# A nanobody against a PD-(D/E)XK nuclease family protein

A leucine on one of the target's strands sits in the middle of this site, offering a nanobody both a hydrophobic side chain to lean on and a backbone to pair with. The target is a PD-(D/E)XK nuclease family protein from Methylobacterium oryzae, possibly just one domain of it.

Target sequence: MALSGRVRAGGTDRVVQGRVDRLALTVDTVHLADFKTGRPPEPGAPLPEAEAGQIALYARLLAQIYPGRTIRPVLVWTSGPVLRALGPDDVAAALDRIGIEA

Starting nanobody (VHH): QVQLQESGGGLVQAGGSLRLSCAASGQNLSDYGFGWFRQAPGKEREFVALIMESVGFIYYADSVQGRFTISRDNAETTVYLQMNSLKPEDTAVYYCAAGYLVVSVNSGYYGYWGQGTQVTVSS

Here is the predicted structure of the unmutated complex.
């Protein structure tokens, strides 16, 4: 699914575009999955920054599109499988690392 | 902190059924994924099934696919493993495990474990 929207970075609005691998909607929730074919992180390792940044940005855009719904992002490594969900703190930290304002 | 307690194990004849329960207690249980693992005498612990309800994901080991069903109750405090068409090779101690924001077939991703419940399937 293609996504487009605006975010603030460094006091400036920026247009962001991308594609989400899997999206599922309920009345109160948006589930978003991004599939990775590479090697999963080791048990207990922090979320890989590039992958976390990308999906956190998509979560921000989906929150704009579906106000009032909870956004549930997950990274899926198919070589396990290993599924790593991002909680709100994970999303906030990832956006902060790439300079996206709250 | 999550605490897990399994129940429902026992002795059953081949072809029979059992339902295992894993009672979970703790805060923010909806943030956890859950897995069932089993260990037969003299064997390595092996993956059986996992569920991560927050993202709507369920996955089974090939050896149990079509016979076992993992589920959670509406209150999200109990995880079930319905075991049908049981075989002698299903004999093992079954363990429930919980991982914060994670599930996998690799047991190393789970931080909390129950004590286990014995399942014995006679021929």
């Amino acid at each position: 699914m293609a996504l487009s929207g605006r975010v603030r970075a460094g006091g400036t609005d920026r247009v962001v575009q991308g594609r989400v691998d899997r999206l599922a909607l309920t009345v109160d929730t948006v589930h978003l999955a991004d599939f990775k074919t590479g090697r999963p992180p080791e048990p207990g390792a922090p979320l890989p920054e590039a992958e976390a940044g990308q999906i956190a940005l998509y979560a921000r855009l989906l929150a704009q599109i579906y106000p009032g719904r909870t956004i549930r992002p997950v990274l899926v490594w198919t070589s396990g499988p290993v599924l790593r969900a991002l909680g709100p703190d994970d999303v906030a930290a990832a956006l902060d690392r790439i300079g996206i304002e709250a | 902190q999550v605490q897990l307690q399994e129940s429902g194990g026992g002795l059953v004849q081949a072809g029979g059924s059992l339902r295992l329960s894993c009672a979970a207690s703790g805060q923010n249980l909806s943030d956890y994924g859950f897995g069932w693992f089993r260990q037969a005498p003299g064997k390595e612990r092996e993956f059986v099934a996992l569920i991560m309800e927050s993202v709507g994901f369920i996955y089974y080991a090939d050896s149990v696919q079509g016979r076992f069903t993992i589920s959670r109750d509406n209150a999200e405090t109990t995880v079930y493993l319905q075991m049908n068409s049981l075989k002698p090779e299903d004999t093992a101690v079954y363990y429930c495990a919980a991982g914060y924001l994670v599930v996998s077939v690799n047991s190393g991703y789970y931080g909390y474990w129950g004590q286990g419940t014995q399942v014995t399937v006679s021929s």

Numbering runs sequentially along each chain and follows no antibody scheme. All structures and outcomes here come from computation, and no affinity has been measured.

That leucine is L83. At the start, the binder's CDR3 runs alongside it, with V103 and L101 making backbone hydrogen bonds to target L83 and A85. Further along CDR3, Y109 lies against the target loop from P41 to P43. From CDR2, S54, V55, F57 and Y59 meet target H31, V74, L83 and P81, respectively. Each variant is built on the best design so far and compared with it.

## 1. Position 99

The first replacement is G to A at position 99, early in CDR3, where the glycine makes no steady contact with the target. The modelled interaction gets stronger, and the alanine is carried forward. It makes no steady contact either, so the interface offers no direct explanation. Alanine allows fewer backbone conformations than glycine and may steady the loop.

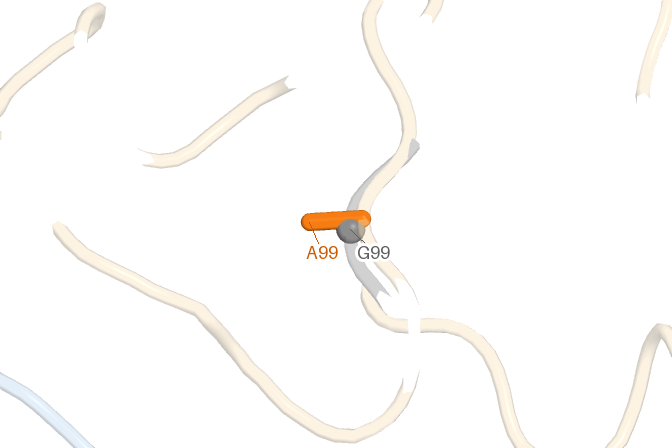
G to A at position 99, with no target residue near enough to draw; close-ups show the old side chain in gray, the new one in orange and target residues in blue. Each close-up shows one of several predicted models, with close polar atoms joined by dashes; the description keeps to bonds found in a majority of the models.

## 2. Position 109

Next comes Y to Q at position 109. The tyrosine hydrogen-bonds to the backbone of target P41 and rests against E42, P43 and V82. The predicted effect is strongly negative, and the complex can no longer be modelled with confidence. Glutamine can form hydrogen bonds, but it lacks the broad, flat ring that probably suits these proline and valine surfaces.

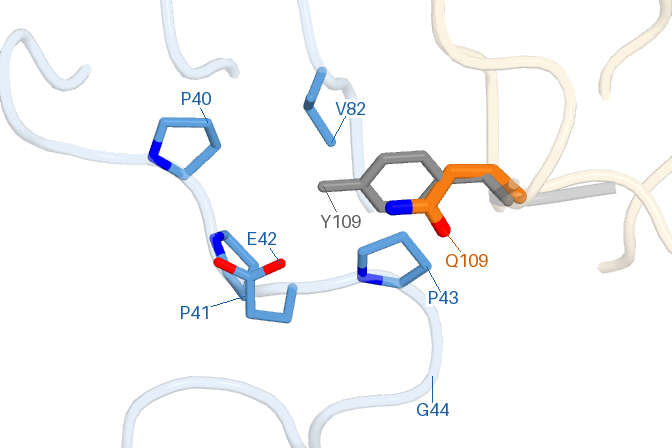
Y to Q at position 109, with target P41, E42, P43 and V82.

## 3. Positions 102, 104 and 105

This variant combines V to I at position 102, S to F at position 104 and V to Y at position 105. V102 lies against target R84, S104 touches V82 and hydrogen-bonds to the P81 backbone, and V105 grazes G80 and P81. The variant is predicted to bind far more weakly, with no dependable placement on the target. All three side chains grow, so crowding along the strand is plausible, though none can be singled out.

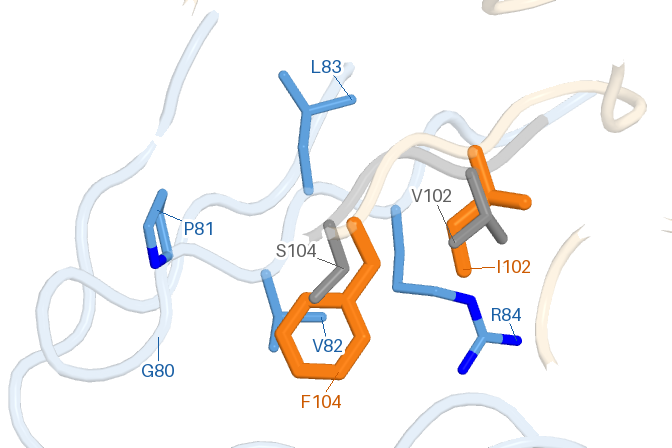
V to I at position 102 and S to F at position 104, beside target G80 through R84.

## 4. Position 101

Here the replacement is L to D at position 101, whose leucine pairs its backbone with target A85 and also packs against it. The modelled interaction gets much weaker. Both contacts survive, but the new carboxylate sits close to target D90. Repulsion between like charges, perhaps with the cost of partly burying one, is the likely reason.

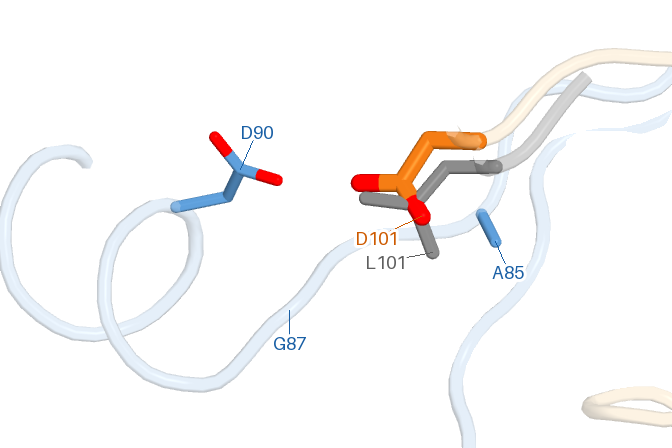
L to D at position 101, with target A85, G87 and D90.

## 5. Position 104

This variant makes S to G at position 104, removing the side chain that hydrogen-bonds to the target's P81 backbone and touches V82. It is predicted to bind more tightly and becomes the best design so far, now carrying A99 and G104. The glycine only brushes P81 and V82, so the contacts alone do not explain the gain. Space may be tight here, or glycine may let the loop turn with less strain, which could outweigh a hydrogen bond.

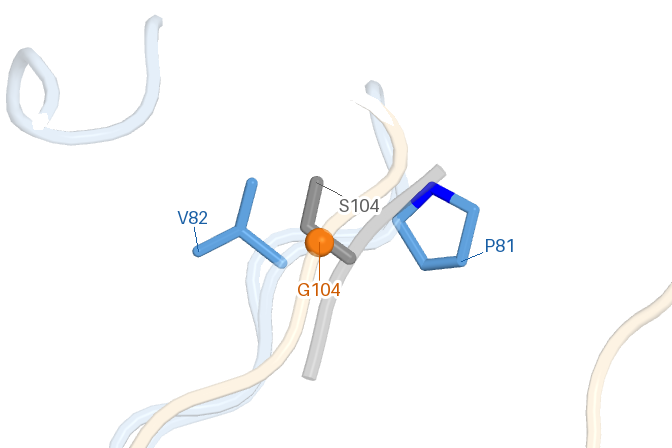
S to G at position 104, next to target P81 and V82.

## 6. Position 109

With Y to V at position 109, a short branched side chain replaces the ring that meets target P41, E42, P43 and V82. This is expected to hurt badly. Valine keeps only the contact with P43, and binder V105 settling against target G80 does not compensate. Hydrophobic character alone seems insufficient, probably because the side chain must reach from the loop across to V82.

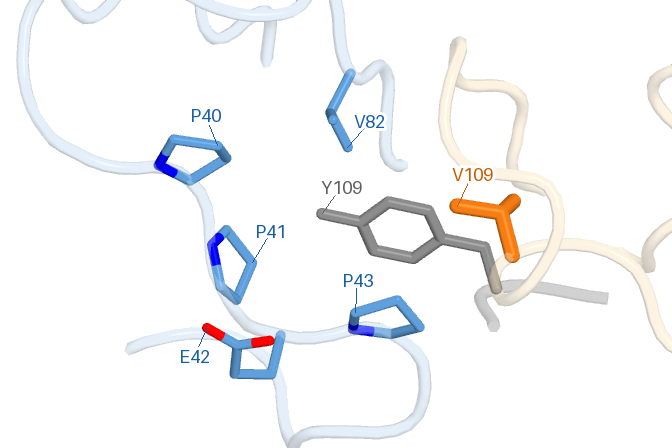
Y to V at position 109, with target P40 through P43 and V82.

## 7. Position 108

The neighbouring glycine has only a glancing contact with target P43, and the replacement is G to A at position 108. The predicted effect is negligible, so the glycine stays. The new methyl group does rest on P43, but such a small patch apparently adds too little to matter.

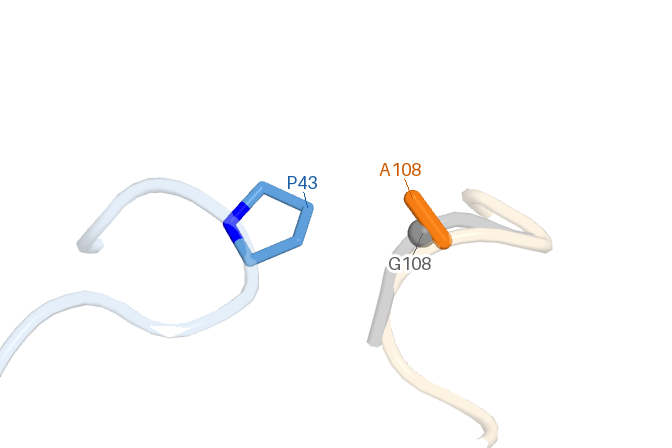
G to A at position 108, beside target P43.

## 8. Position 109

Y to F at position 109 removes just the hydroxyl from the tyrosine, which bonds to the target's P41 backbone and lies on E42, P43 and V82. The modelled interaction is essentially unchanged, and tyrosine is retained. Phenylalanine loses the hydrogen bond but preserves the packing. Taken with glutamine and valine, this suggests that the aromatic ring does most of the work.

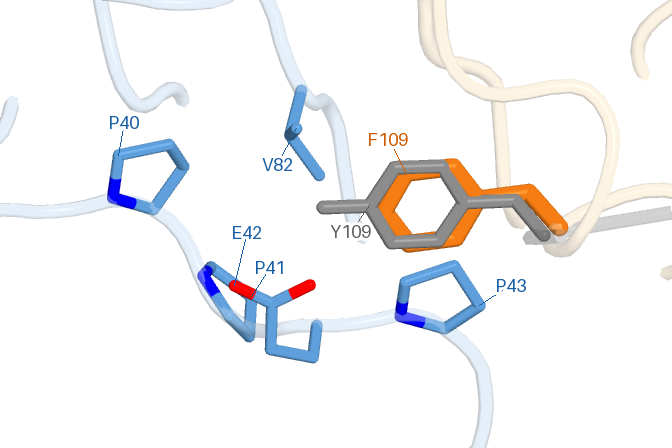
Y to F at position 109, with target P41, E42, P43 and V82.

## 9. Positions 57, 101 and 106

Three replacements come together: F to S at position 57, L to T at position 101 and N to D at position 106. In the best design so far, F57 covers target P81 and L83, L101 pairs with and packs against A85, and N106 touches P43. The variant is predicted to bind more weakly.

S57 hardly reaches L83, T101 keeps only the backbone bond, and D106 has no steady contact. Binder V55 also loses target V74, while Y59 picks up L83 and V105 gains G80 and P81. Lost packing probably outweighs these gains, but the cost cannot be divided among the replacements.

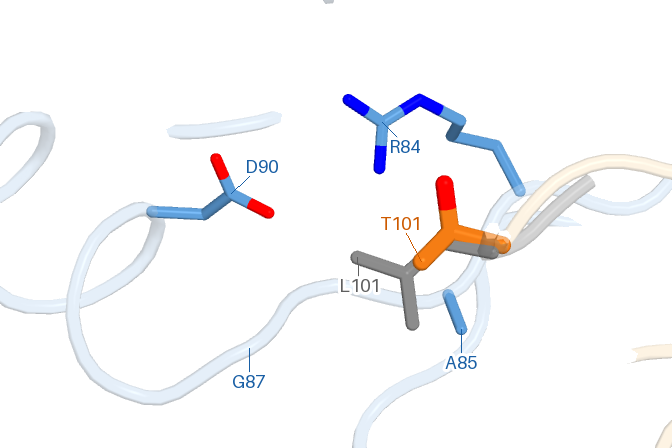
L to T at position 101, with target R84, A85, G87 and D90.

## 10. Position 57

On its own comes F to I at position 57, where the CDR2 ring spans target P81 and L83. The modelled interaction gets weaker. Isoleucine still meets L83 but gives up P81, suggesting that this position benefits from a side chain broad enough to cover both.

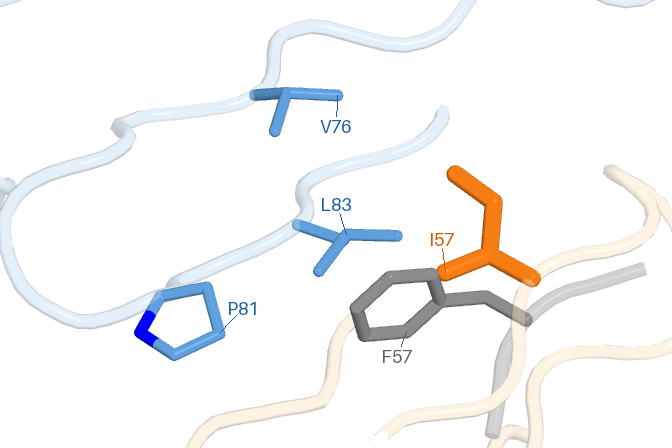
F to I at position 57, with target V76, P81 and L83.

## 11. Positions 101, 104 and 109

This variant makes L to F at position 101, G to S at position 104 and Y to I at position 109. The leucine sits on target A85, the glycine skims P81 and V82, and the tyrosine bridges the P41 to P43 loop and V82. The predicted effect is severely negative, leaving no trustworthy model of the complex. Losing the ring at 109 is a likely contributor, and restoring serine undoes an earlier gain. The part played by F101 cannot be separated out.

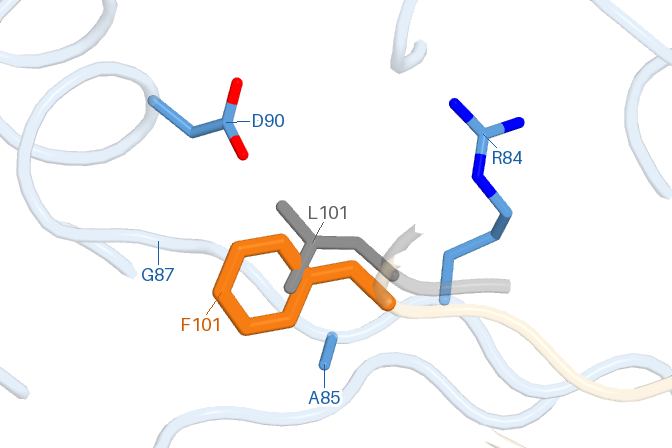
L to F at position 101, with target R84, A85, G87 and D90.

## 12. Positions 54, 55 and 104

The replacements are S to Y at position 54, V to S at position 55 and G to M at position 104. Here S54 lightly touches target H31, V55 rests on V74, and G104 passes close to P81 and V82. Together they are expected to hurt greatly, and the binder's position becomes uncertain. Added bulk at 54 or 104, or a polar group facing V74, could each be responsible.

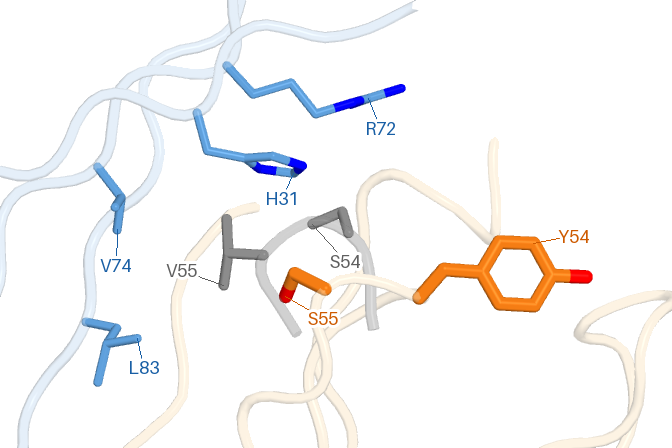
S to Y at position 54 and V to S at position 55, laid onto the earlier design's pose, with target H31, R72, V74 and L83.

## 13. Positions 57, 59 and 106

Next are F to M at position 57, Y to L at position 59 and N to V at position 106. F57 contacts target P81 and L83, Y59 also lies on P81, and N106 meets P43. The modelled interaction gets far weaker, and no reliable binding arrangement emerges. Prolines often pack well against aromatic faces, so removing both rings from P81 may be costly, although V106 could contribute too.

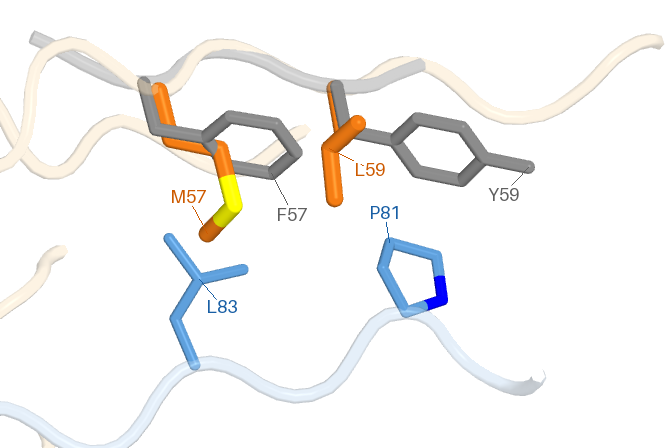
F to M at position 57 and Y to L at position 59, laid onto the earlier design's pose, with target P81 and L83.

## 14. Position 109

This variant has Y to P at position 109, again replacing the side chain that reaches target P41, E42, P43 and V82. It is predicted to bind much more weakly, and its pose is unresolved. Like the other non-aromatic residues tried here, proline probably cannot cover the same surface, and its constrained backbone may also distort CDR3.

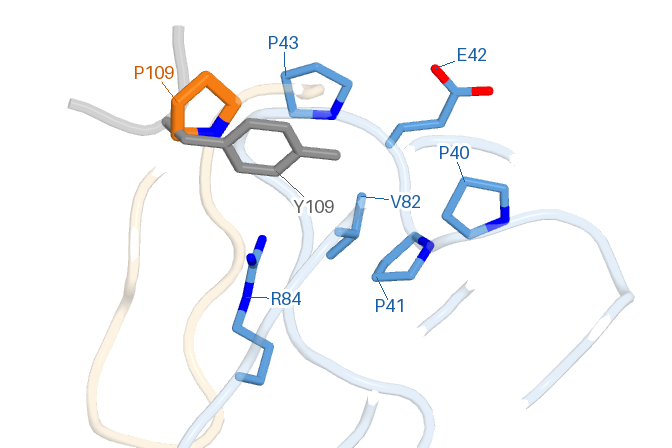
Y to P at position 109, with target P40 through P43, V82 and R84.

## 15. Positions 57, 58 and 111

This variant combines F to Y at position 57, I to T at position 58 and G to S at position 111. F57 packs against target P81 and L83, while the other two have no steady contact. The predicted effect is positive, and all three join A99 and G104 in the best design so far.

Y57 keeps the phenylalanine's contacts, and T58 and S111 make no lasting ones, so the contacts do not explain the gain. A more polar surface or a steadier CDR3 might help, but no single replacement can take the credit.

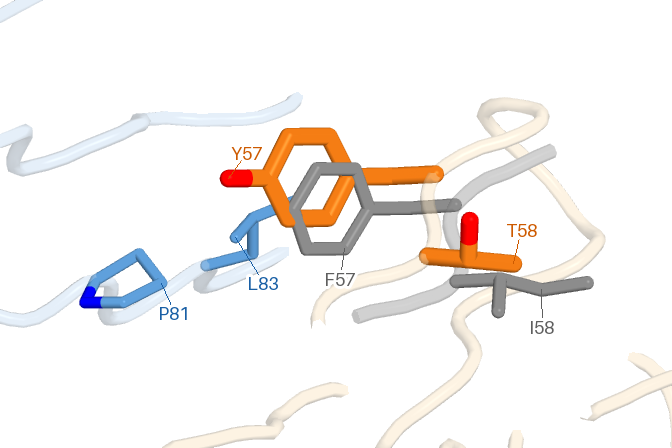
F to Y at position 57 and I to T at position 58, with target P81 and L83.

## 16. Position 107

The replacement is S to A at position 107, a CDR3 residue with no steady target contact. The modelled interaction stays about level, and serine is kept. Alanine does not engage the target either, so the hydroxyl appears to matter little.

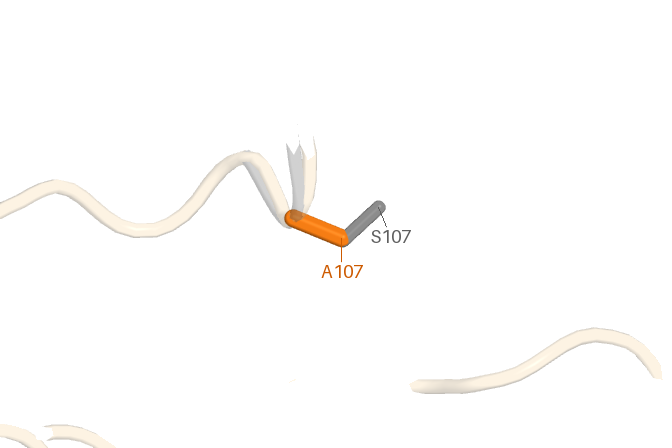
S to A at position 107, with no target residue near enough to draw.

## 17. Positions 29, 52 and 105

Here the replacements are L to F at position 29, M to F at position 52 and V to P at position 105. L29 in CDR1 has no steady contact, M52 lies on target L83, and V105 grazes G80 and P81. The predicted effect is about neutral, and none is adopted. F29 stays off the target, F52 reaches A85 as well as L83, and P105 rests on G80, while binder V55 loses V74. Gains and losses may cancel, or all may be small.

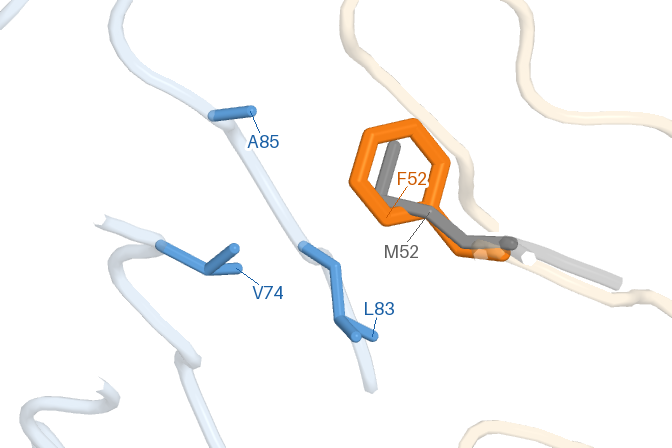
M to F at position 52, with target V74, L83 and A85.

## 18. Positions 52, 105 and 107

This variant groups M to F at position 52, V to P at position 105 and S to A at position 107. The methionine contacts target L83, the valine skims G80 and P81, and the serine has no steady partner. It is predicted to bind about as well as the best design so far, which stands. F52 again adds A85, P105 meets G80, and A107 remains out of contact. This time V55 keeps V74, so the extra packing seems to be worth little.

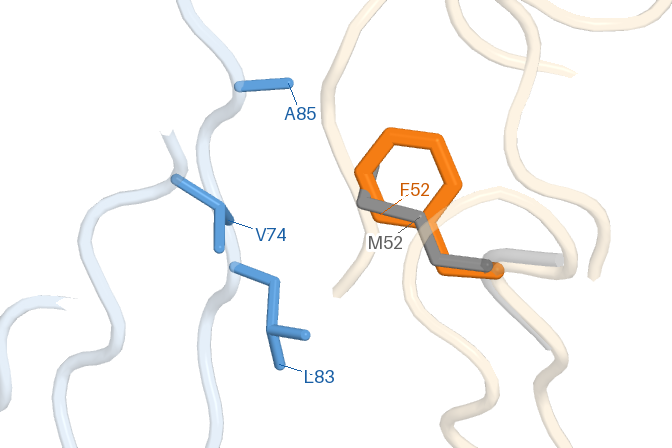
M to F at position 52, beside target V74, L83 and A85.

## 19. Positions 29, 105 and 107

The replacements are L to F at position 29, V to P at position 105 and S to A at position 107. Of the original residues, only V105 touches the target, lightly, at G80 and P81. The modelled interaction hardly changes, and these are not carried forward. P105 sits on G80, F29 and A107 make no steady contact, and V55 loses target V74. That loss appears in both variants containing F29, which hints at an indirect effect on CDR2.

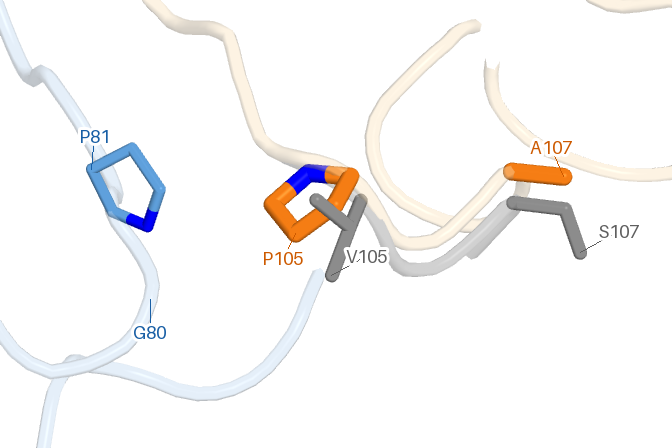
V to P at position 105 and S to A at position 107, with target G80 and P81.

## The resulting design

The best design overall is variant 15, which carries Y57, T58, A99, G104 and S111 and is predicted to bind far more tightly than the starting nanobody.

Final sequence: QVQLQESGGGLVQAGGSLRLSCAASGQNLSDYGFGWFRQAPGKEREFVALIMESVGYTYYADSVQGRFTISRDNAETTVYLQMNSLKPEDTAVYYCAAAYLVVGVNSGYYSYWGQGTQVTVSS

Its modelled interface is confident. It keeps the strand pairing and aromatic contacts, and includes a salt bridge from binder D31 to target R72, a backbone hydrogen bond between binder S54 and target H31, and packing of binder V55 on target V74.

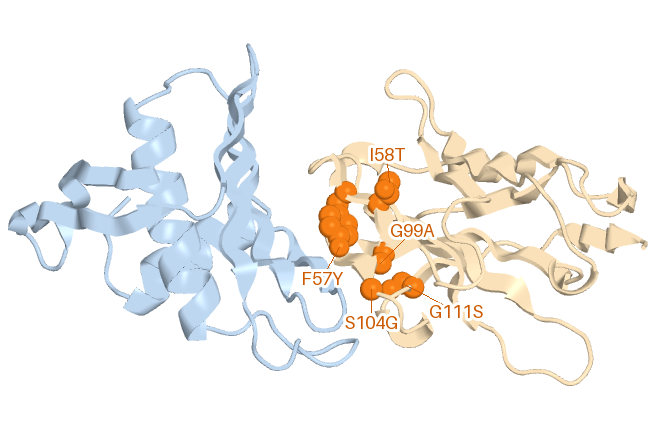
The whole final complex, with the target in pale blue, the binder in pale orange and side chains that differ from the start as orange spheres.

## What this target wants

The predictions favor a CDR3 that pairs with the target's strand, with L101 opposite A85, V103 opposite L83 and V102 against R84. Leucine suits position 101, and a negative charge there, close to target D90, is best avoided. Glycine is preferred to serine at 104. Bulky residues there appear only in poorly ranked combinations, so they warrant caution.

The clearest predicted need is an aromatic ring at binder position 109, tyrosine or phenylalanine, spanning target E42, P43 and V82. A second ring at 57 is favored for covering P81 and L83, alongside Y59, which is never replaced on its own. Short or aliphatic substitutes for the rings at 57 and 109 are expected to hurt.

Additional packing from binder positions 52, 105 and 108 brings no clear predicted benefit, whereas alanine at 99 helps without a steady target contact. The models thus favor preserving the paired backbone and aromatic contacts, then refining the loops that present them.